Mutating a minibinder against a Clostridium paraputrificum integrase

The target is a phage integrase family protein from Clostridium paraputrificum, possibly just one domain of it. All structures and effects on binding here are a model's predictions, not measurements.

Target sequence: MEIINRLENAQDKFIVLGIYSGLMRVSNTDILNLKVSDVDFINKTINVNGMSIAFDEELEKIIKESITQQRYYKLGEQGRSNEYYLLNTSSPYIIKLRPLPSNKNGSESMSVDTLKQRLIRLSSFLGVNGMNTRLLKQSGAFNLLKEENKEWTLDAATKFLNEKGFNLRRNNILDMIKELRRNVV

Starting binder, 71 residues: MSPDVRLARRLYRRIRKMPSTSSGSPAEIRKTRRLARRFFRAVRRAERAGIDSEELRFAGISVEARLRSLD

Modelled complex:
């Protein structure tokens, strides 16, 4: 995930790397509803909808930066814009929003629609074609299977991926296994 | 490792095992608050002894967030 180094806002790095790392889990809202209290900074795990998922040093740094981020810098053409808005630092969520007193339904977490629009803007900024939640999850899961460098059965891959926060349909996992076999020379 | 850092880490692990929402029993909520007070006292003693632990600072942020969710 070297492309996230071009992003200015820790919140955006967390969104991209978090989904890629399995923190979205079952529903699009799982990552959006993650709270600061869900992070175990000592054991280096995060509780995502009841499952503890370990994070590495790169993700830990980004979690810490996202939690303490006070300003969101609007995306510029070639990098950091001079324009920014303040984030609600009192929010219990890791992904914090602008402090709006008219927030309907009292929700302080980012909506799924806002996440989708953010990913469209990030995709355009990074010059990446079609970056969305599905692609990020599938790419992260595929990379995990590839890095283990072993032959997978469907059942073994499903169990392994579920333990890593990826609850994917069996046919998607089967397609990944087939692709890994196709790339073996 | 200092005794206060070791105690803070142990108390943090105990806090993490408690219910994280207001759905816990009143006894569980009281226990969480008691563990948190002990945790912050241990962290403060470590700080007065000159120990600067980023890990404990962020653990503290997480504990504070949990306490707010118990209201």
């Amino acid at each position: 995930m070297e492309i996230i180094n071009r992003l200015e806002n820790a919140q955006d790095k967390f969104i991209v790397l978090g989904i890629y790392s399995g923190l979205m889990r079952v529903s699009n809202t799982d990552i959006l509803n993650l709270k600061v209290s869900d992070v175990d900074f000592i054991n280096k795990t995060i509780n995502v909808n009841g499952m503890s998922i370990a994070f590495d040093e790169e993700l830990e740094k980004i979690i810490k930066e996202s939690i303490t981020q006070q300003r969101y810098y609007k995306l510029g053409e070639q990098g950091r814009s001079n324009e920014y808005y303040l984030l609600n630092t009192s929010s219990p969520y890791i992904i914090k929003l602008r402090p709006l007193p008219s927030n309907k339904n009292g929700s302080e977490s980012m909506s799924v629609d806002t996440l989708k629009q953010r990913l469209i803007r990030l995709s355009s900024f990074l010059g990446v074609n079609g970056m969305n939640t599905r692609l990020l999850k599938q790419s992260g899961a595929f990379n995990l299977l590839k890095e283990e460098n072993k032959e997978w059965t469907l059942d073994a891959a499903t169990k392994f991926l579920n333990e890593k926060g990826f609850n994917l349909r069996r046919n998607n996992i089967l397609d990944m296994i087939k692709e890994l076999r196709r790339n073996v020379v | 490792m200092s005794p206060d850092v070791r105690l803070a880490r142990r108390l943090y692990r105990r806090i993490r095992k408690m219910p994280s929402t207001s759905s816990g029993s009143p006894a569980e909520i009281r226990k969480t608050r008691r563990l948190a007070r002990r945790f912050f006292r241990a962290v403060r003693r470590a700080e007065r002894a000159g120990i600067d632990s980023e890990e404990l600072r962020f653990a503290g942020i997480s504990v504070e967030a949990r306490l707010r969710s118990l209201d």

The binder sits with its first and third helices against a target loop running from Val39 to Ile42. From helix 1, Arg9 leans on target Ile42, Tyr12 hydrogen-bonds to the backbone of target Val39 and Phe41, and Arg16 forms a salt bridge with target Asp40.

From helix 3, Glu54 pairs with target Lys64, Glu55 meets target Ile42, and Phe58 rests against target Phe41, Lys64 and Thr68. Ser62 hydrogen-bonds to the backbone of target Val36 and Val39, and Ala65 lies against target Val36 and Ser37. This design is the first lead. Below, residues belong to the binder unless marked as the target's.

Trial 1, p.Gly24Ala/p.Ala59Val, leaves predicted affinity about unchanged. Loop position 24 makes no lasting target contact either way. Ala59 grazes target Phe41, whereas Val59 settles against target Ile42, but Tyr12 and Ser62 each lose a hydrogen bond to the target backbone. Gain and loss may cancel, and neither mutation is kept.

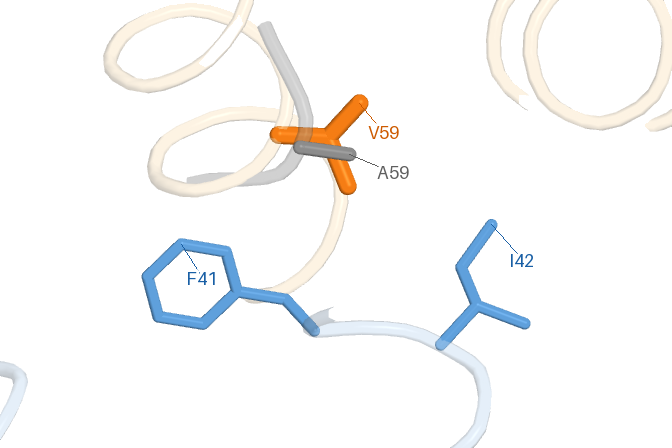
The p.Ala59Val site beside target Phe41 and Ile42, with the old side chain gray, the new one orange and target residues blue. These views use one predicted model apiece and draw its polar contacts as dashes; the text counts only contacts that most of the models share.

Trial 2 is p.Arg13Ser/p.Glu55Leu, and predicted binding is stronger. Glu55 contacts target Ile42, while Leu55 covers target Phe41 as well. A hydrophobic side chain plausibly suits this greasy pair better than a carboxylate, though the marginal Ser13 may also contribute. Despite losing the Tyr12 contact with target Asp40 and the Ser62 bond to target Val39, this becomes the current lead.

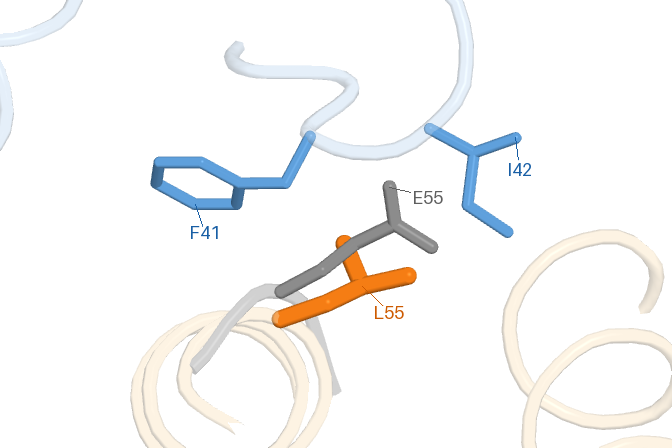
The p.Glu55Leu site with target Phe41 and Ile42.

In trial 3, p.Ala59Asp/p.Ala65Val, predicted affinity decreases sharply. The model cannot place the binder reliably, so there are no new contacts to read. The alanines lightly touch target Phe41 and Val36, respectively; a charge beside the aromatic ring or added bulk beside the valine could be responsible. The lead stands.

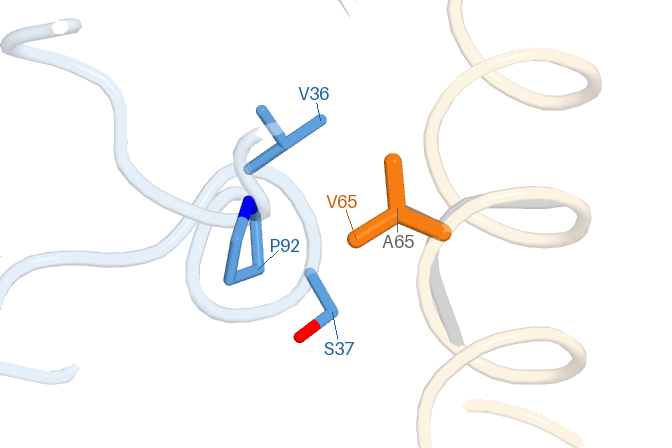
The p.Ala65Val variant laid onto the earlier design's pose, with target Val36, Ser37 and Pro92.

Trial 4, p.Arg16Glu/p.Arg68Tyr, is expected to hurt badly and is dropped. Arg16 bonds to the backbone of target Val39 and pairs with target Asp40, whereas Glu16 sets one negative charge beside another. That repulsion is the likely problem. Tyr68 exchanges a faint contact with target Ser90 for a hydrogen bond to the backbone of target Asn105.

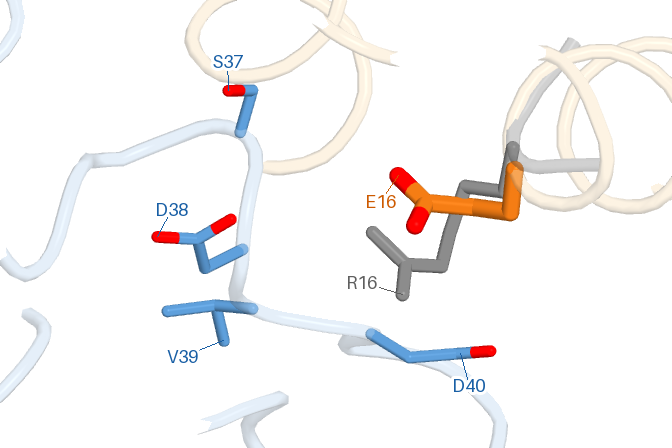
The p.Arg16Glu site with target Ser37, Asp38, Val39 and Asp40.

With p.Tyr12Phe/p.Glu54Gln, trial 5 gives far weaker predicted binding and is set aside. No dependable pose emerges. Phenylalanine lacks the hydroxyl that presumably bonds to the target loop's backbone, and glutamine lacks the charge that pairs with target Lys64. Either loss could matter.

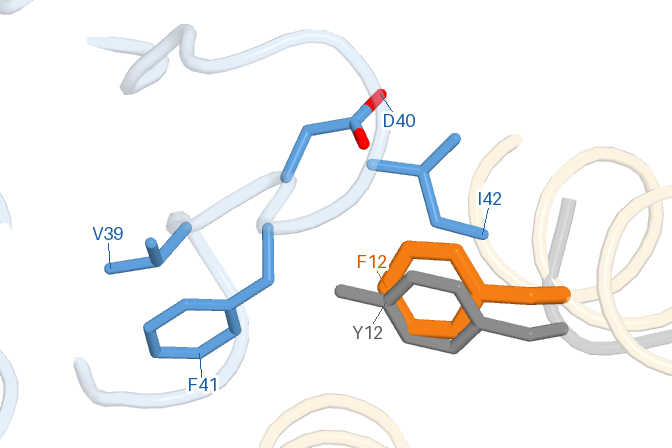
The p.Tyr12Phe site with target Val39, Asp40, Phe41 and Ile42.

Trial 6 makes p.Arg16Met/p.Ile61Val, and predicted affinity decreases steeply. Met16 only skims the target loop, without arginine's salt bridge or hydrogen bond, while position 61 stays peripheral. New contacts from Ala65 and Arg66 to target Ser37 do not rescue the variant. Together with trial 4, this suggests that position 16 needs a positive hydrogen-bond donor, so Arg16 stays.

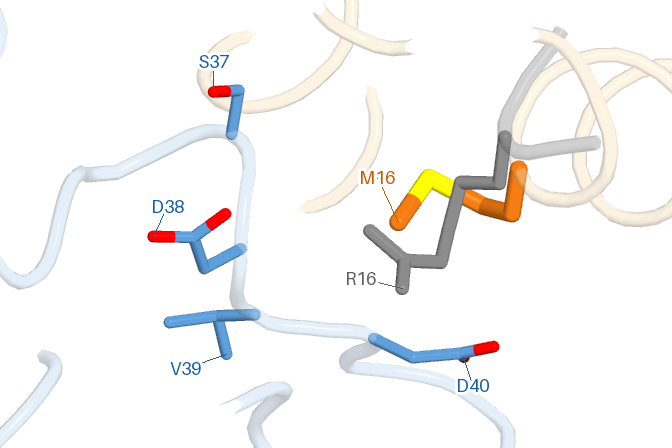
The p.Arg16Met site with target Ser37, Asp38, Val39 and Asp40.

For trial 7, p.Met1Gln/p.Ser62Phe, predicted binding is much weaker. Position 1 stays clear of the target, making Phe62 the likelier cause. Serine sits loosely by target Val36, Ser37, Val39 and Phe41; the ring presses against target Ser37 and may be too large here. Although Tyr12 and Ile61 gain contacts, the pair is discarded.

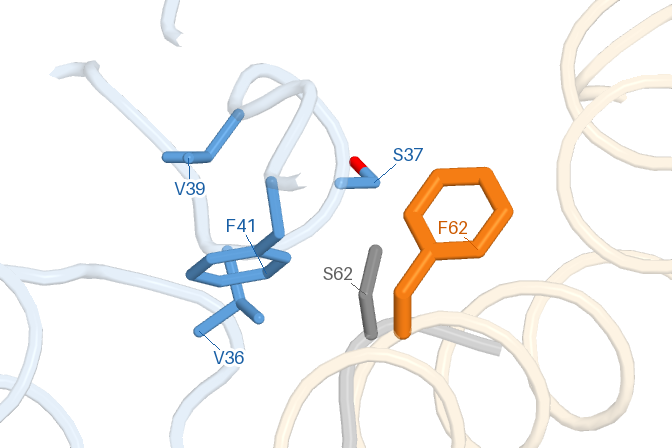
The p.Ser62Phe site with target Val36, Ser37, Val39 and Phe41.

Trial 8, p.Leu55Glu/p.Ser62Val, is expected to hurt considerably. Glu55 gives up leucine's contact with target Phe41. Val62 fits more closely than serine against target Ser37, Val39 and Phe41, but Tyr12 loses its bond to the target Phe41 backbone. Filling this space may disturb neighboring interactions, though the reversion at 55 confounds that reading. Neither is retained.

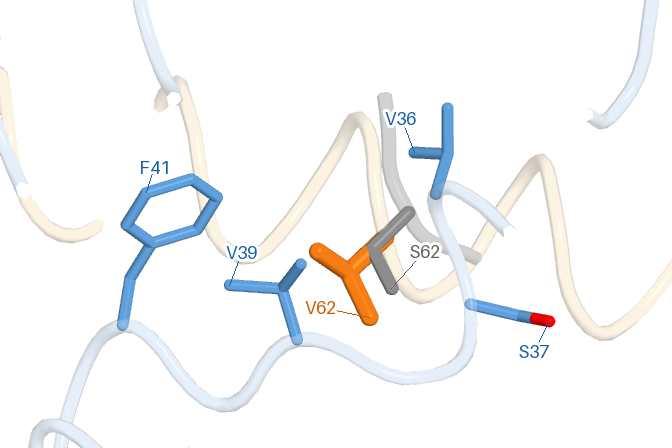
The p.Ser62Val site with target Val36, Ser37, Val39 and Phe41.

Trial 9 brings p.Tyr12Glu/p.Glu54Ser, and predicted affinity decreases greatly. The binder's placement becomes uncertain. Glu12 removes the ring that lies against target Ile42 and could put a negative charge near target Asp40, while Ser54 cannot form the salt bridge to target Lys64. The current lead holds.

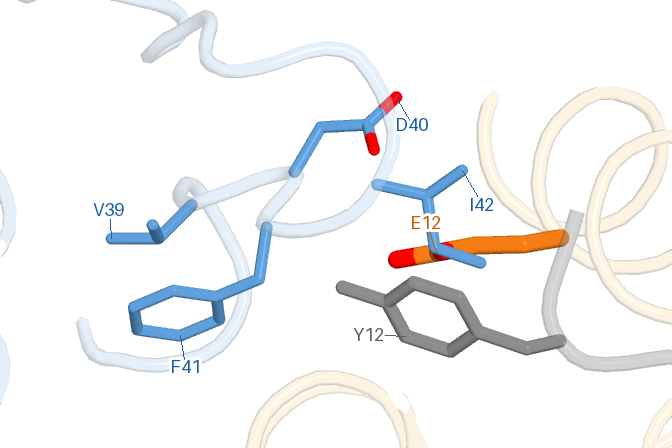
The p.Tyr12Glu site with target Val39, Asp40, Phe41 and Ile42.

Under p.Tyr12Leu/p.Ala65Leu in trial 10, predicted binding is far weaker. Leu12 loses tyrosine's backbone hydrogen bonds and only brushes target Ile42. Leu65 reaches target Val36 and Ser90, and Arg68 gains a bond to the latter, but these apparently do not compensate. Tyr12 stays, and since Glu54 is intact here, the case for the tyrosine grows.

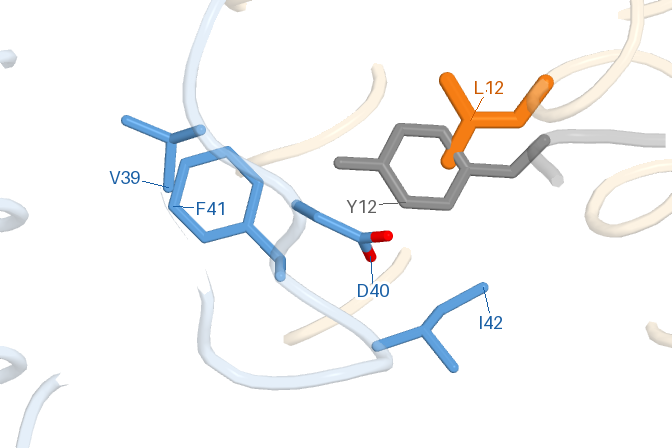
The p.Tyr12Leu site with target Val39, Asp40, Phe41 and Ile42.

In trial 11, p.Ser20Asp/p.Arg66Lys, predicted affinity increases. Loop residue Ser20 has no regular partner, whereas Asp20 forms a salt bridge with target Lys35. Position 66 just grazes target Ser37 before and after. Arg16 also closes against target Val39, and Arg68 engages target Ser90 and the backbone of target Thr89. The new charge pair is a plausible, though not isolated, explanation. Both mutations join the current lead.

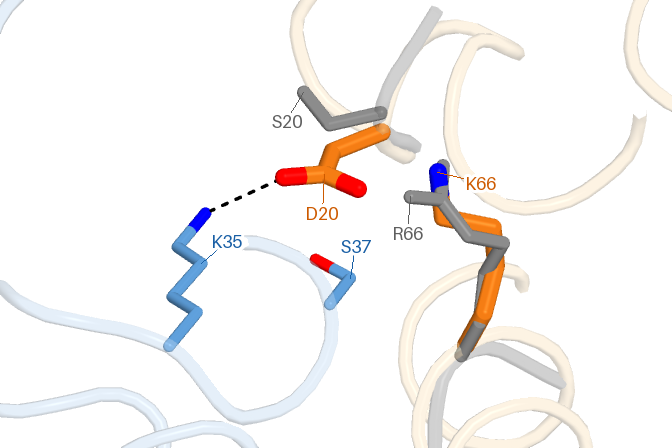
The p.Ser20Asp/p.Arg66Lys sites with target Lys35 and Ser37, the old binder laid onto the new pose.

Trial 12, p.Lys66Met/p.Arg68Ser, gives much weaker predicted binding and is dropped. Met66 sits closer against target Ser37, but Ser68 seems too short to reach target Thr89 and Ser90 as arginine does. The distant Asp20 salt bridge also disappears, suggesting a shift in how the binder sits.

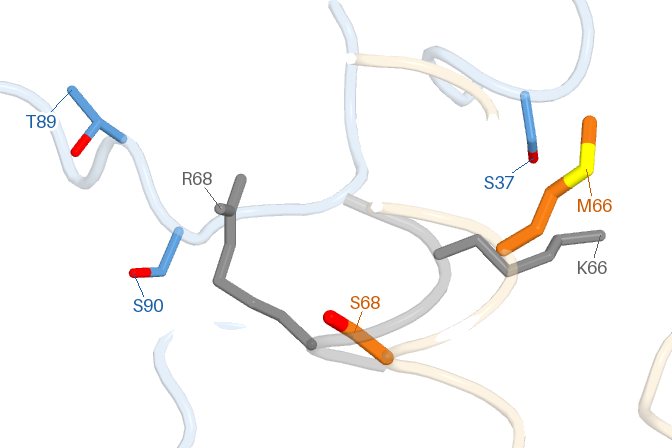
The p.Lys66Met/p.Arg68Ser sites with target Ser37, Thr89 and Ser90.

Trial 13 is p.Leu55Arg/p.Ser62Asp, which is expected to hurt severely. The model finds no convincing arrangement. Arginine replaces the leucine covering target Phe41 and Ile42, and aspartate replaces the serine near target Val36. Burying either charge could be costly, and the lead is unchanged.

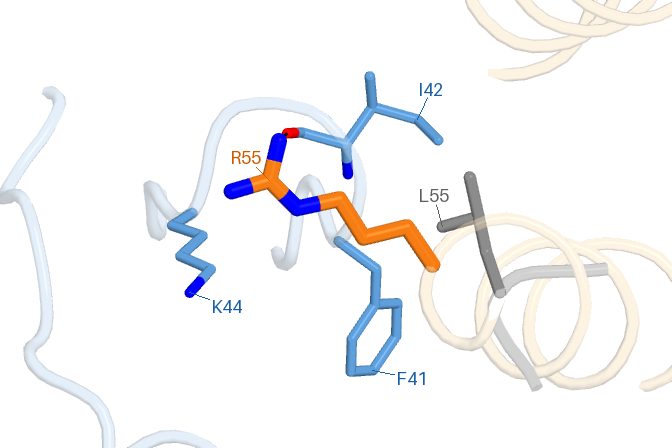
The p.Leu55Arg site with target Phe41, Ile42 and Lys44.

With trial 14, p.Asp20Glu/p.Glu54Met, comes a large decrease in predicted affinity. Glu20 keeps the charge but hydrogen-bonds to target Ser37 instead of pairing with target Lys35, so length may matter. Met54 lets go of target Lys64, and Arg68 loses its bond to target Thr89. The lead retains its original acids at both positions.

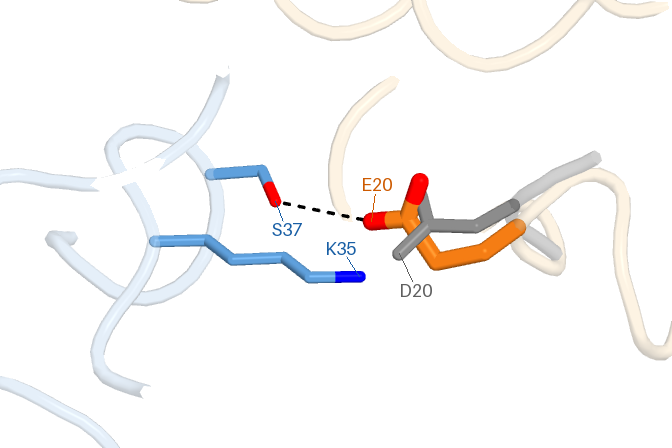
The p.Asp20Glu site with target Lys35 and Ser37.

Trial 15, p.Ile61Leu/p.Arg68Lys, makes predicted binding weaker. Position 61 remains marginal. Lys68 bonds to the backbone of target Ser90 rather than Thr89, Arg16 loosens from target Ser37 and Val39, and the Asp20 salt bridge goes. Positive charge alone may not reproduce arginine's geometry. The pair is not kept.

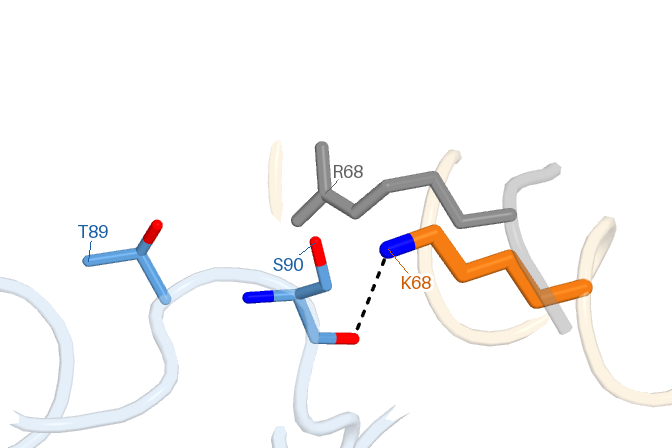
The p.Arg68Lys site with target Thr89 and Ser90.

For p.Lys66Arg/p.Arg68Gln, trial 16, predicted affinity decreases. Position 66 still just skims target Ser37, while Gln68 loses the bond to target Thr89 and scarcely reaches target Ser90. Asp20 leaves target Lys35 and lies near the like-charged target Asp38. Arg68 may help steady the whole pose, and both lead residues remain.

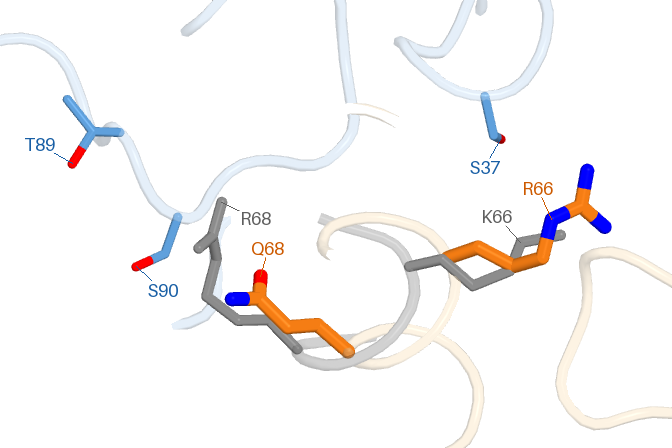
The p.Lys66Arg/p.Arg68Gln sites with target Ser37, Thr89 and Ser90.

Trial 17, p.Ser13Tyr/p.Leu55Val, is expected to hurt a great deal. Tyr13 turns a faint contact into a close one with target Ile42 and hydrogen-bonds to target Asn43. The shorter Val55, however, misses target Phe41, and Arg68 loses its hold on the target. Those losses seem to outweigh the gains here and at Tyr12, Ser62 and Ala65, so the variant is discarded.

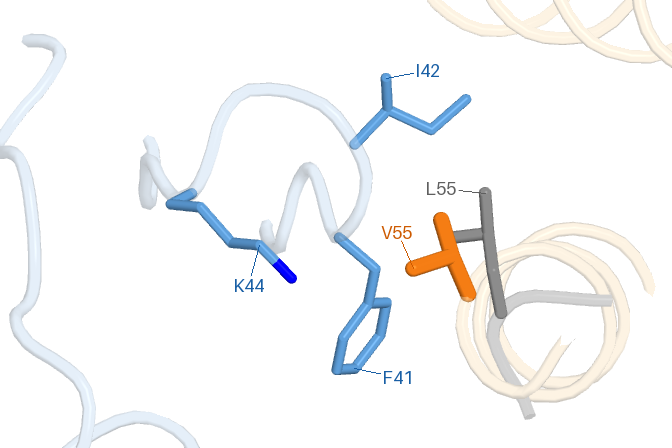
The p.Leu55Val site with target Phe41, Ile42 and Lys44.

In trial 18, p.Ser62Asn/p.Lys66Asn, predicted binding is far weaker, and neither mutation is kept. No trustworthy pose results. The original residues touch the target only lightly around Ser37, so their contacts do not explain the drop, though crowding at 62 would fit the other substitutions there.

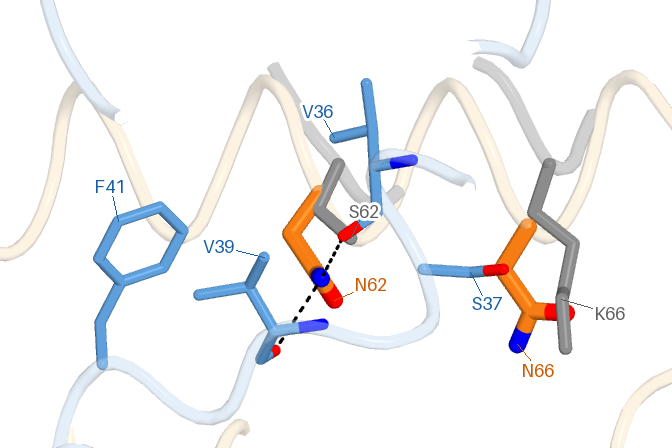
The p.Ser62Asn/p.Lys66Asn sites with target Val36, Ser37, Val39 and Phe41.

The best design is the lead from trial 11, carrying p.Arg13Ser/p.Ser20Asp/p.Glu55Leu/p.Arg66Lys. Its predicted binding is far stronger than the starting design's, and its interface is modelled with confidence.

Final sequence: MSPDVRLARRLYSRIRKMPDTSSGSPAEIRKTRRLARRFFRAVRRAERAGIDSELLRFAGISVEAKLRSLD

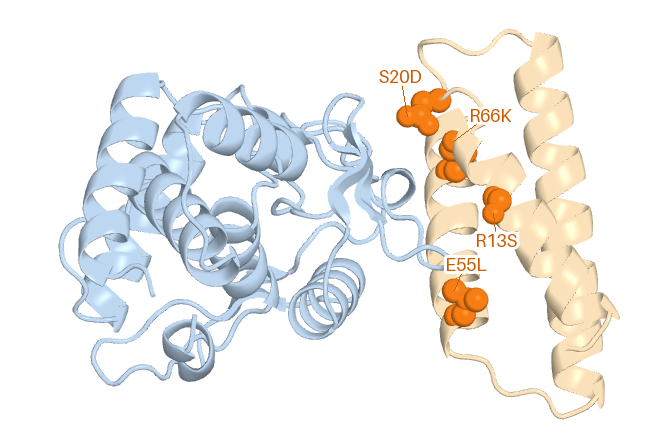
The whole final complex, with the target pale blue, the binder pale orange and side chains that differ from the start as orange spheres.

Because mutations come in pairs, preferences at single positions are inferences. The predictions favor covering target Phe41 and Ile42 with leucine at 55, flanked by Phe58 and Arg9, both untested. They favor tyrosine at 12 for bonding to the target loop's backbone, and arginine at 16 for that backbone and target Asp40. Around this center, they favor aspartate at 20 for target Lys35, glutamate at 54 for target Lys64, and arginine at 68 to reach target Thr89 and Ser90.

They disfavor an acid facing target Asp40, a charged or shorter side chain at 55, and each larger replacement tried for Ser62. Extra contacts tend not to help predicted binding when they come at the cost of these hydrogen bonds and salt bridges.